# Designing a minibinder for an N-acetyltransferase domain

A tyrosine sits beside a leucine on one helix of the target, an N-acetyltransferase domain-containing protein from the Terrabacteria group. Around this pair lie methionines, lysines and an arginine, forming the site for an 86-residue minibinder.

Target sequence: MKMFPQLETERFVLRRLTTKDAADLFHYFSNDEVTKYYDLDRFVELREAEELIQKWNSRYLEKRGFRWAITVKAESDRVIGTCGFHNWSKEHYKAEVGYELNPDYWRQGVMTEVLQEILRFGFEDLGLNRIEAYIDPDNIRSRYLLEKTGFHEEGYLKETFFEKNQFVDAVVFALLKKQYEAKRNRQFR

Starting binder: SKSNKPLTPAQKITLKIIRTVLEKLIAYLKEAKAKGGKDAFTEAEEQAILIIIFTQHNALDPFDDDNPEVKELVKMLIEATNILDQ

A model of the two together, with the target as the first chain:
């Protein structure tokens, strides 16, 4: 019998989100820096965080993705960010990755460490062939993270999304299983 | 593999059992939340309820996701999870 998959890294536990996490999400999602590149405005009510958690957990039950809470080992149940897959296509062996992090934890290698583990899960446990990311062209932090973790830019898509009442461009990044395996082999295991 | 393959008698019984469990679970969750609100369940009780929900979800794994009854049961799983999280 399987539960929602729990993952671990050196510093973090990646677990299912629950309503107890809503206050932590609300805290950092109420910061414009976190929502700047998301298709949502900063949060002003706790209920908005509760609804987002419910949306993400529904995605899992519909077999469309996984969204993990990022928690620090051996401290508390406090959530410092989330990450996961969406638009999971079993037919085409691919998914999109998404993430956000409390700004207090930026530039500490947190999302690099976390993303490496969810890439392992995606390629090795889910059997994905392709993992994609779409980012705002101005999102320099996300570009650096994707390049550092092995993603390759594949294109610039003009006006591909309608977000916050405007058409926006995106840059598409991808990582293929063979590229992941080649990088892993250079690091041996 | 064929997405429209007819269900076997065993599969029909399995889906009926899942529906019955979910109907009873949802009714129970609604009554408990009406009485206790955010305090309806301890952490241990929430975990036990999640185990029940995921057991039913796992029992759907062999079925075609496009089957209309399977889709309805997934909606019931979502309803149960949302009530628990209220």
């Amino acid at each position: 019998m399987k539960m929602f998959p729990q993952l671990e890294t050196e510093r973090f536990v990646l677990r299912r989100l629950t309503t107890k996490d809503a206050a932590d999400l609300f805290h950092y999602f109420s910061n414009d820096e976190v929502t700047k590149y998301y298709d949502l405005d900063r949060f002003v009510e706790l209920r908005e965080a509760e609804e987002l958690i419910q949306k993400w957990n529904s995605r899992y039950l519909e077999k469309r993705g996984f969204r993990w809470a990022i928690t620090v080992k051996a401290e508390s149940d406090r959530v410092i960010g989330t990450c996961g897959f969406h638009n999971w296509s079993k037919e085409h062996y691919k998914a999109e990755v998404g993430y956000e992090l409390n700004p207090d934890y930026w530039r500490q290698g947190v999302m690099t460490e976390v993303l490496q583990e969810i890439l392992r899960f995606g390629f090795e446990d889910l059997g994905l062939n392709r993992i994609e990311a779409y980012i705002d062209p101005d999102n320099i932090r996300s570009r650096y993270l994707l390049e550092k973790t092995g993603f390759h830019e594949e294109g610039y898509l003009k006006e591909t999304f309608f977000e916050k009442n405007q058409f926006v461009d995106a840059v598409v990044f991808a990582l293929l299983k063979k590229q992941y395996e080649a990088k892993r082999n250079r690091q041996f295991r | 593999s064929k997405s429209n393959k007819p269900l076997t008698p065993a599969q029909k019984i399995t889906l009926k059992i899942i529906r019955t469990v979910l109907e009873k679970l949802i009714a129970y969750l609604k009554e408990a939340k009406a009485k206790g609100g955010k305090d309806a369940f301890t952490e241990a009780e929430e975990q036990a309820i999640l185990i029940i929900i995921f057991t039913q979800h796992n029992a759907l794994d062999p079925f075609d996701d496009d089957n209309p009854e399977v889709k309805e049961l997934v909606k019931m799983l979502i309803e149960a999870t949302n009530i628990l999280d209220q």

All structures and outcomes are computed rather than measured, with each change judged from a model of the interface. Every mutant is made from, and compared with, the best design so far, called the template. Edited residues belong to the binder, and their contact partners to the target.

## Thr42→Ser + Ile78→Lys

Problem: Loop residue Thr42 has no stable target contact, while Ile78 in helix 3 rests against Ser58, Leu61 and Glu62. What do serine and lysine do here?

Solution: Computed binding goes down sharply, and no reliable binding mode emerges. Lysine probably puts charge into a nonpolar contact, though the serine may contribute.

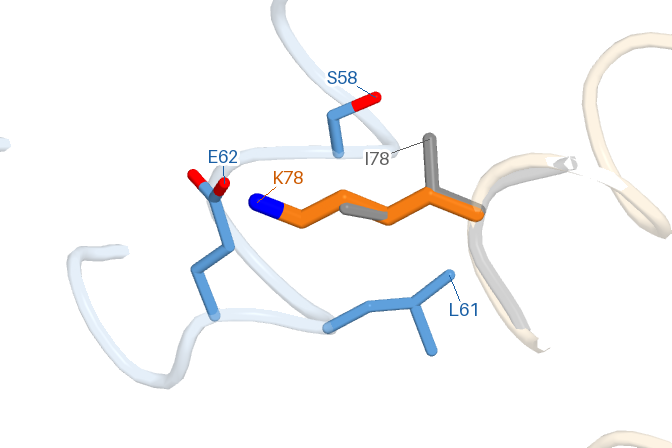
Ile78→Lys overlaid on the template's pose, with the old side chain gray, the new one orange and target Ser58, Leu61 and Glu62 blue. Only one of the repeated predictions is pictured each time, with dashes for its possible hydrogen bonds; some don't hold up in repeat predictions, and the text doesn't count them.

## Glu43→Leu + Phe54→Ile

Problem: In helix 2, Glu43 forms a salt bridge with Lys20, and Phe54 nestles among Met3, Phe4, Arg16, Tyr60 and Leu61. How do aliphatic replacements fare?

Solution: The predicted loss is large, and the binder cannot be placed with confidence. Leucine cannot form the salt bridge, and isoleucine may fill the ring's space poorly.

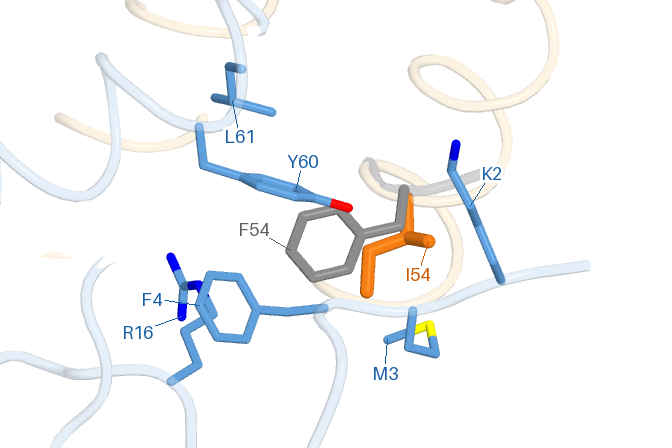
Phe54→Ile overlaid on the template's pose, near target Met3, Phe4, Tyr60 and Leu61.

## Phe54→Lys + Asn58→Phe

Problem: Phe54 occupies the Met3 and Tyr60 patch, and Asn58, one turn along, hydrogen-bonds to the backbone of Lys2. What follows from changing both?

Solution: The pair is expected to reduce affinity greatly, and its contacts are uncertain. Charge in an oily patch and a lost hydrogen bond are both plausible causes.

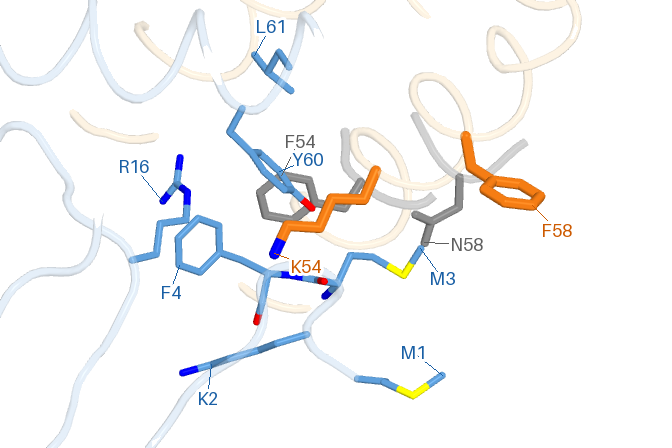
Phe54→Lys + Asn58→Phe, with target Lys2, Met3 and Tyr60.

## Glu43→Pro + Asp61→Asn

Problem: Glu43 pairs with Lys20, and Asp61, also in helix 2, with Lys2 and Lys63. What happens without these charges?

Solution: The mutant underperforms in silico. Pro43 makes no lasting contact and Asn61 only grazes Lys63. The missing salt bridges probably matter, and proline may also disturb the helix.

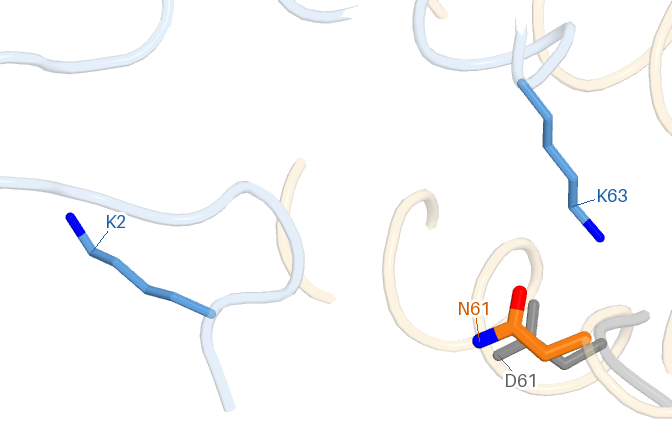
Asp61→Asn beside target Lys2 and Lys63.

## Gln47→Ala + Asn58→His

Problem: Gln47 in helix 2 has no consistent partner, whereas Asn58 holds the Lys2 backbone. How do alanine and histidine compare?

Solution: Computed binding falls steeply, leaving no dependable pose. Like phenylalanine, histidine may be too bulky for asparagine's close approach to the backbone, although neither edit is tested alone.

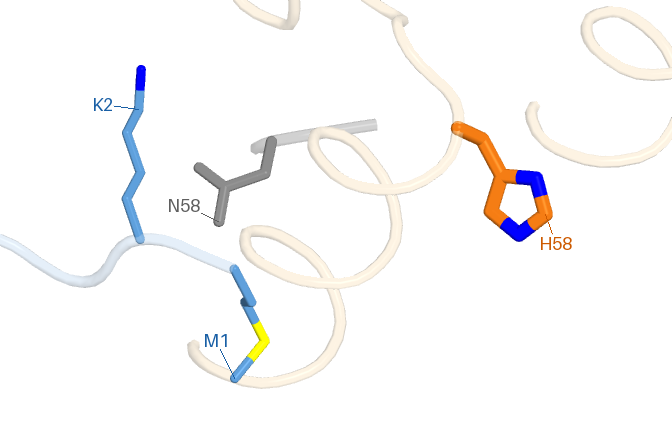
Asn58→His overlaid on the template's pose, near target Met1 and Lys2.

## Ile51→Val + Val74→Leu

Problem: Ile51 in helix 2 lies against Met1 and Met3, and Val74 in helix 3 against Glu62. What if one shrinks and the other grows?

Solution: The combination is expected to hurt. Val51 keeps both methionines, but Leu74 merely brushes Leu61. Binder His57 also loses Tyr60, and binder Asp85 loses Thr19, suggesting a shift in how the helices sit.

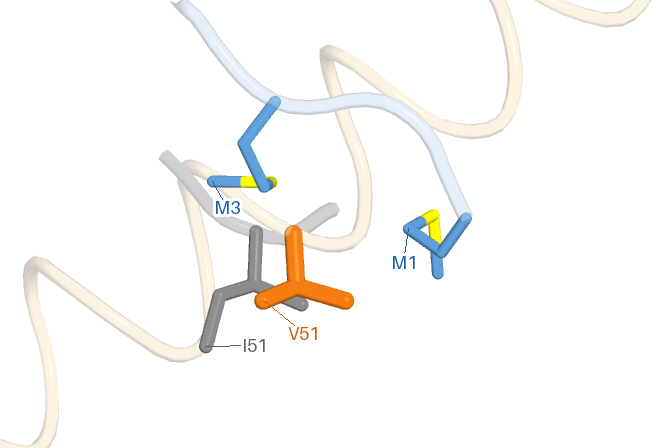
Ile51→Val beside target Met1 and Met3.

## Phe54→Glu + His57→Phe

Problem: Phe54 fills the nonpolar patch, while nearby His57 touches Tyr60 and Leu61 and hydrogen-bonds to the latter's backbone. What do an acid and a relocated phenyl ring bring?

Solution: They bring a predicted loss, with no trustworthy pose. Glutamate probably suits the patch poorly, and Phe57 cannot supply histidine's hydrogen bond.

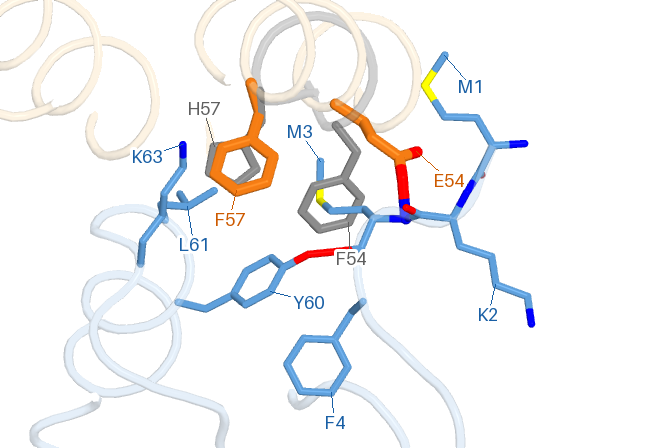
Phe54→Glu + His57→Phe, with target Met3, Tyr60 and Leu61.

## Lys12→Glu + Gln86→Ala

Problem: Neither Lys12 in helix 1 nor the terminal Gln86 steadily touches the target. What is the effect of replacing them?

Solution: Computed binding goes up, and this mutant becomes the template. Glu12 makes no stable contact, Ala86 skims Thr19, and binder His57 loses Tyr60. These contacts do not explain the gain, though a more negative binder might suit this lysine-rich site.

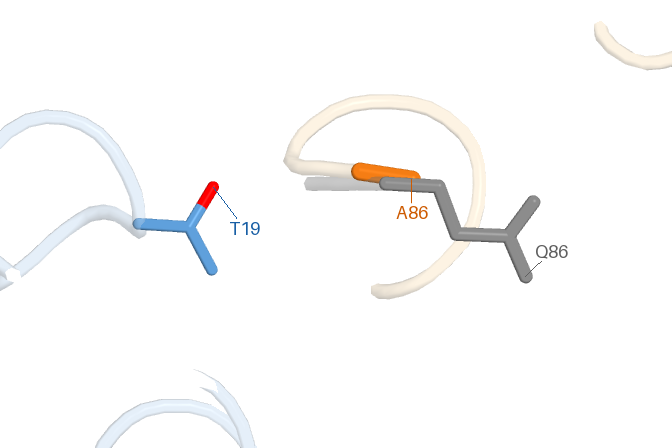
Gln86→Ala near target Thr19.

## Glu46→Lys + Phe54→Val

Problem: Glu46 in helix 2 forms a salt bridge with Lys20, and Phe54 sits against Met3, Tyr60 and their neighbours. How does a charge reversal plus a smaller side chain fare?

Solution: It underperforms badly in silico, and its placement is unresolved. Lys46 may repel the target's Lys20, while valine probably leaves a gap.

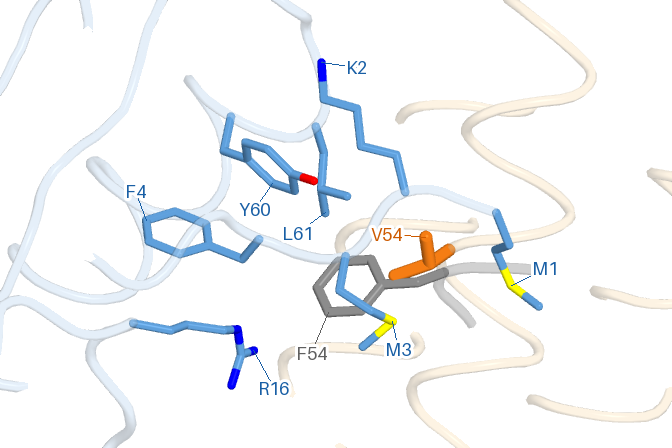
Phe54→Val among target Met3, Phe4, Tyr60 and Leu61.

## Asn58→Phe + Asp65→Glu

Problem: Asn58 bonds to the Lys2 backbone, and loop residue Asp65 pairs with Lys63. What comes of enlarging both?

Solution: A large predicted loss follows, without a convincing pose. Glutamate preserves the charge, so suspicion falls mainly on the removal of asparagine's hydrogen bond.

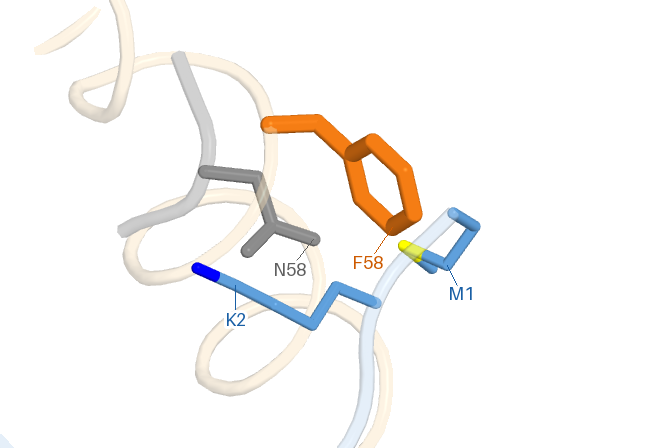
Asn58→Phe overlaid on the template's pose, near target Met1 and Lys2.

## Asp61→Tyr + Asp85→Tyr

Problem: Asp61 pairs with Lys63. Asp85 in helix 3 now pairs with Arg16 and has a backbone hydrogen bond with Thr19. What do tyrosines do here?

Solution: They are expected to reduce affinity severely, and no clear arrangement emerges. Tyrosine is bulky and neutral, so forfeiting the salt bridges is a likely cause.

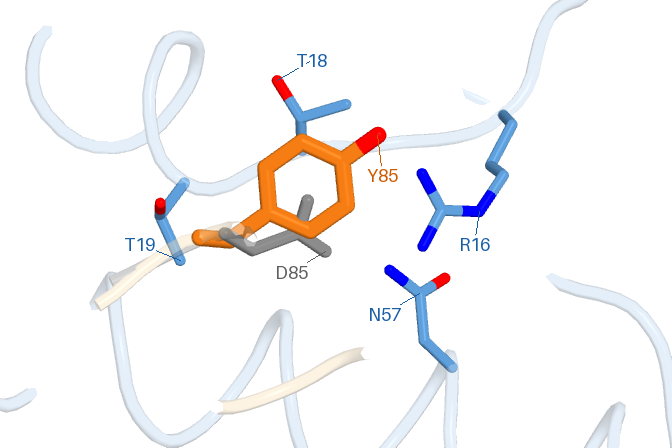
Asp85→Tyr overlaid on the template's pose, near target Arg16, Thr18 and Thr19.

## Ile51→Phe + Thr81→Leu

Problem: Ile51 contacts Met1 and Met3, while Thr81 in helix 3 just reaches Arg16 and Leu61. How do larger nonpolar residues fare?

Solution: The mutant outperforms in silico, and both edits are carried forward. Leu81 settles against Arg16, Asn57 and Leu61, whereas Phe51 keeps only Met1 and binder Phe54 loses Leu61. Fuller packing at position 81 may outweigh those losses, but the edits are not separated.

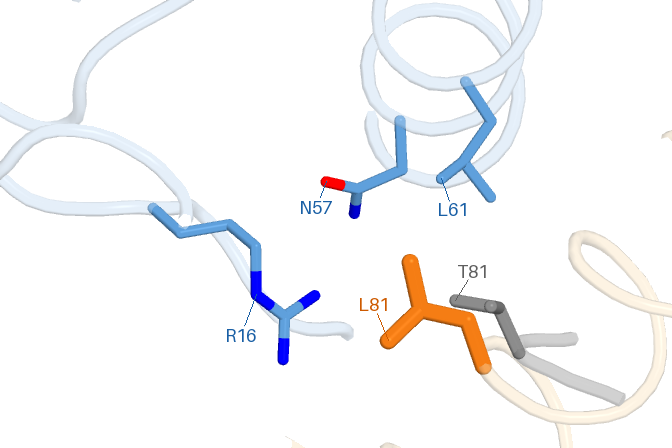
Thr81→Leu with target Arg16, Asn57 and Leu61.

## Leu50→Glu + Lys75→Gln

Problem: Leu50 in helix 2 lightly touches Met3 and Arg16, and Lys75 in helix 3 has no regular partner. What do glutamate and glutamine change?

Solution: Computed binding is about level, so the template stays. Glu50 lies against Met3 and forms a salt bridge with Arg16, and Gln75 hydrogen-bonds to Glu62. The cost of stripping water from these polar groups may offset the new bonds.

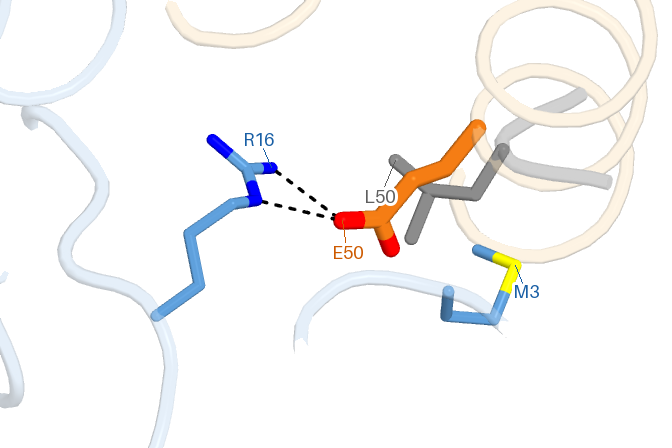
Leu50→Glu beside target Met3 and Arg16.

## Phe54→Val + Val74→Leu

Problem: Phe54 now meets Met3, Phe4 and Tyr60, and Val74 meets Leu61 and Glu62. What if bulk moves from the first position to the second?

Solution: Computed binding drops steeply, and the pose is uncertain. Each edit has already appeared in an underperforming mutant, so a cavity at 54, crowding at 74 or both could be responsible.

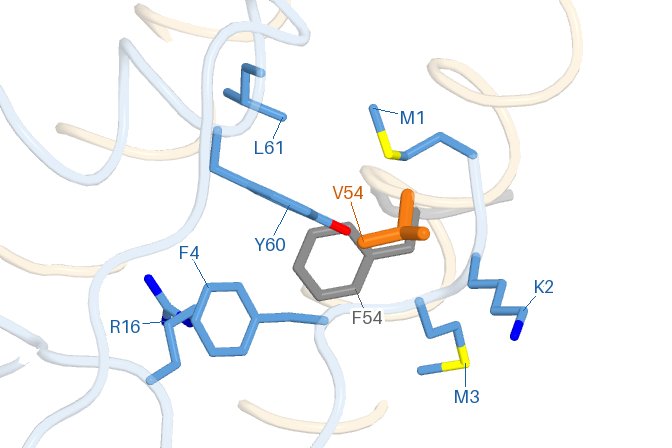
Phe54→Val near target Met3, Phe4 and Tyr60.

## Ile17→Thr + Leu84→Val

Problem: Ile17 in helix 1 and Leu84 in helix 3 both lack persistent target contacts. What do smaller side chains do?

Solution: They are expected to enhance affinity, and both enter the template. Neither new residue engages the target, so the contacts offer no explanation.

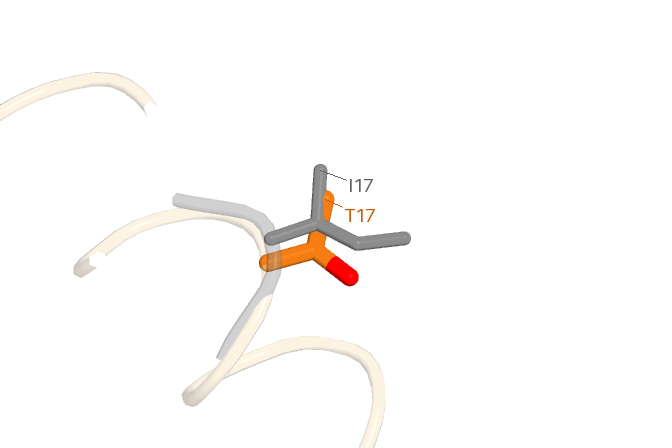
Ile17→Thr, with no target residue close enough to draw.

## Asn4→Asp + Val84→Phe

Problem: Neither Asn4, in the opening loop, nor Val84 has a stable target partner. How do an acid and an aromatic ring compare?

Solution: The result is a predicted loss. Asp4 still has no partner, and Phe84 grazes Arg16. The ring might disturb that arginine's surroundings, but the evidence is thin.

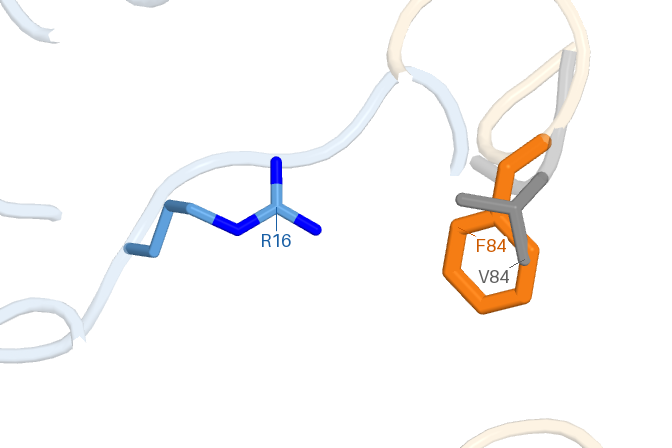
Val84→Phe near target Arg16.

## Ile78→Thr + Asp85→Ala

Problem: Ile78 rests on Ser58, Leu61 and Glu62, while Asp85 engages Arg16, Thr18 and Thr19. What follows from trimming both?

Solution: This is expected to hurt greatly, and no binding mode is well supported. Threonine offers less nonpolar surface and alanine cannot form a salt bridge, either of which could loosen helix 3 from the target.

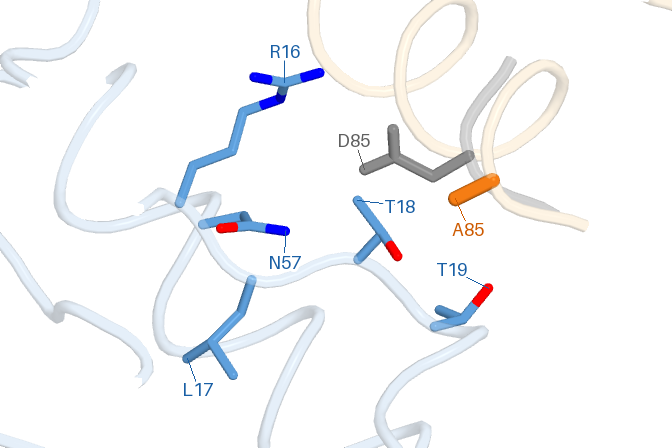
Asp85→Ala with target Arg16, Thr18 and Thr19.

## Leu50→Lys + Leu81→Glu

Problem: Leu50 brushes Met3 and Arg16, and Leu81 lies against Arg16, Asn57 and Leu61. What happens when both become charged?

Solution: The mutant underperforms by a wide margin in silico, with no reliable placement. Lys50 may repel the target's Arg16, with which glutamate could pair, and Glu81 probably sacrifices nonpolar packing.

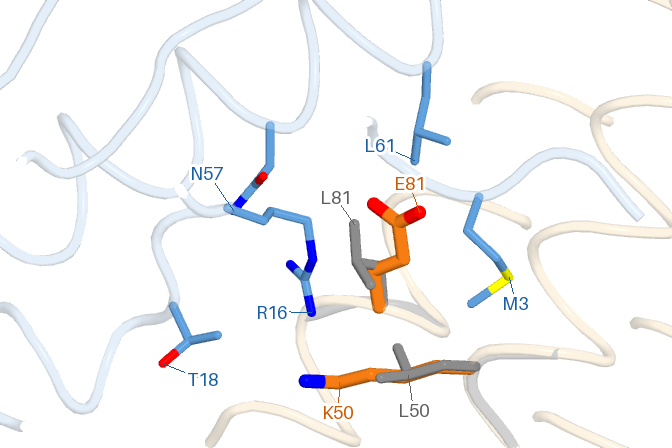
Leu50→Lys + Leu81→Glu overlaid on the template's pose, near target Met3, Arg16, Asn57 and Leu61.

## The resulting design and the target's preferences

The best design carries Lys12→Glu + Ile17→Thr + Ile51→Phe + Thr81→Leu + Leu84→Val + Gln86→Ala, a large predicted gain over the start, with a confidently modelled interface.

Final binder: SKSNKPLTPAQEITLKTIRTVLEKLIAYLKEAKAKGGKDAFTEAEEQAILFIIFTQHNALDPFDDDNPEVKELVKMLIEALNIVDA

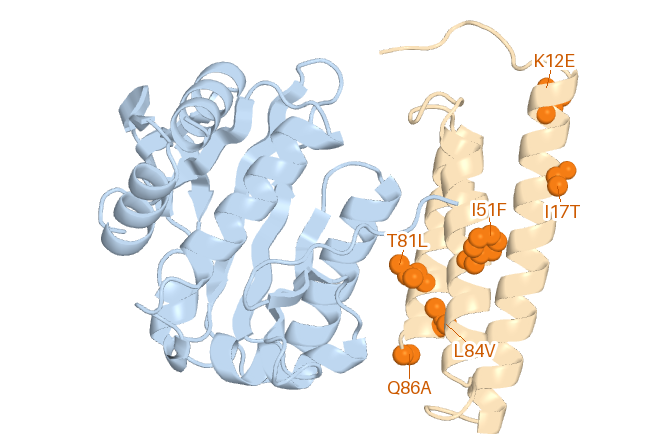
The whole final complex, with the target pale blue, the binder pale orange and side chains that differ from the start as orange spheres.

The predictions favor a nonpolar centre: binder Phe54 against the target's Met3 and Tyr60, and binder Val74, Ile78 and Leu81 around the target's Leu61. Beside it, they favor polar side chains that reach the target backbone, His57 to Leu61 and Asn58 to Lys2. Binder Asn82 adds packing against the target's Gln54. At the rim, binder acids meet target bases: Glu46 with Lys20, Asp61 with Lys63 and Asp85 with Arg16.

Because the edits come in pairs, each positional preference is an inference. Taken together, the predictions argue against smaller or charged residues at binder position 54, rings at 58, extra bulk at 74, polar residues at 78 or 81, and neutralizing or reversing the rim's negative charges.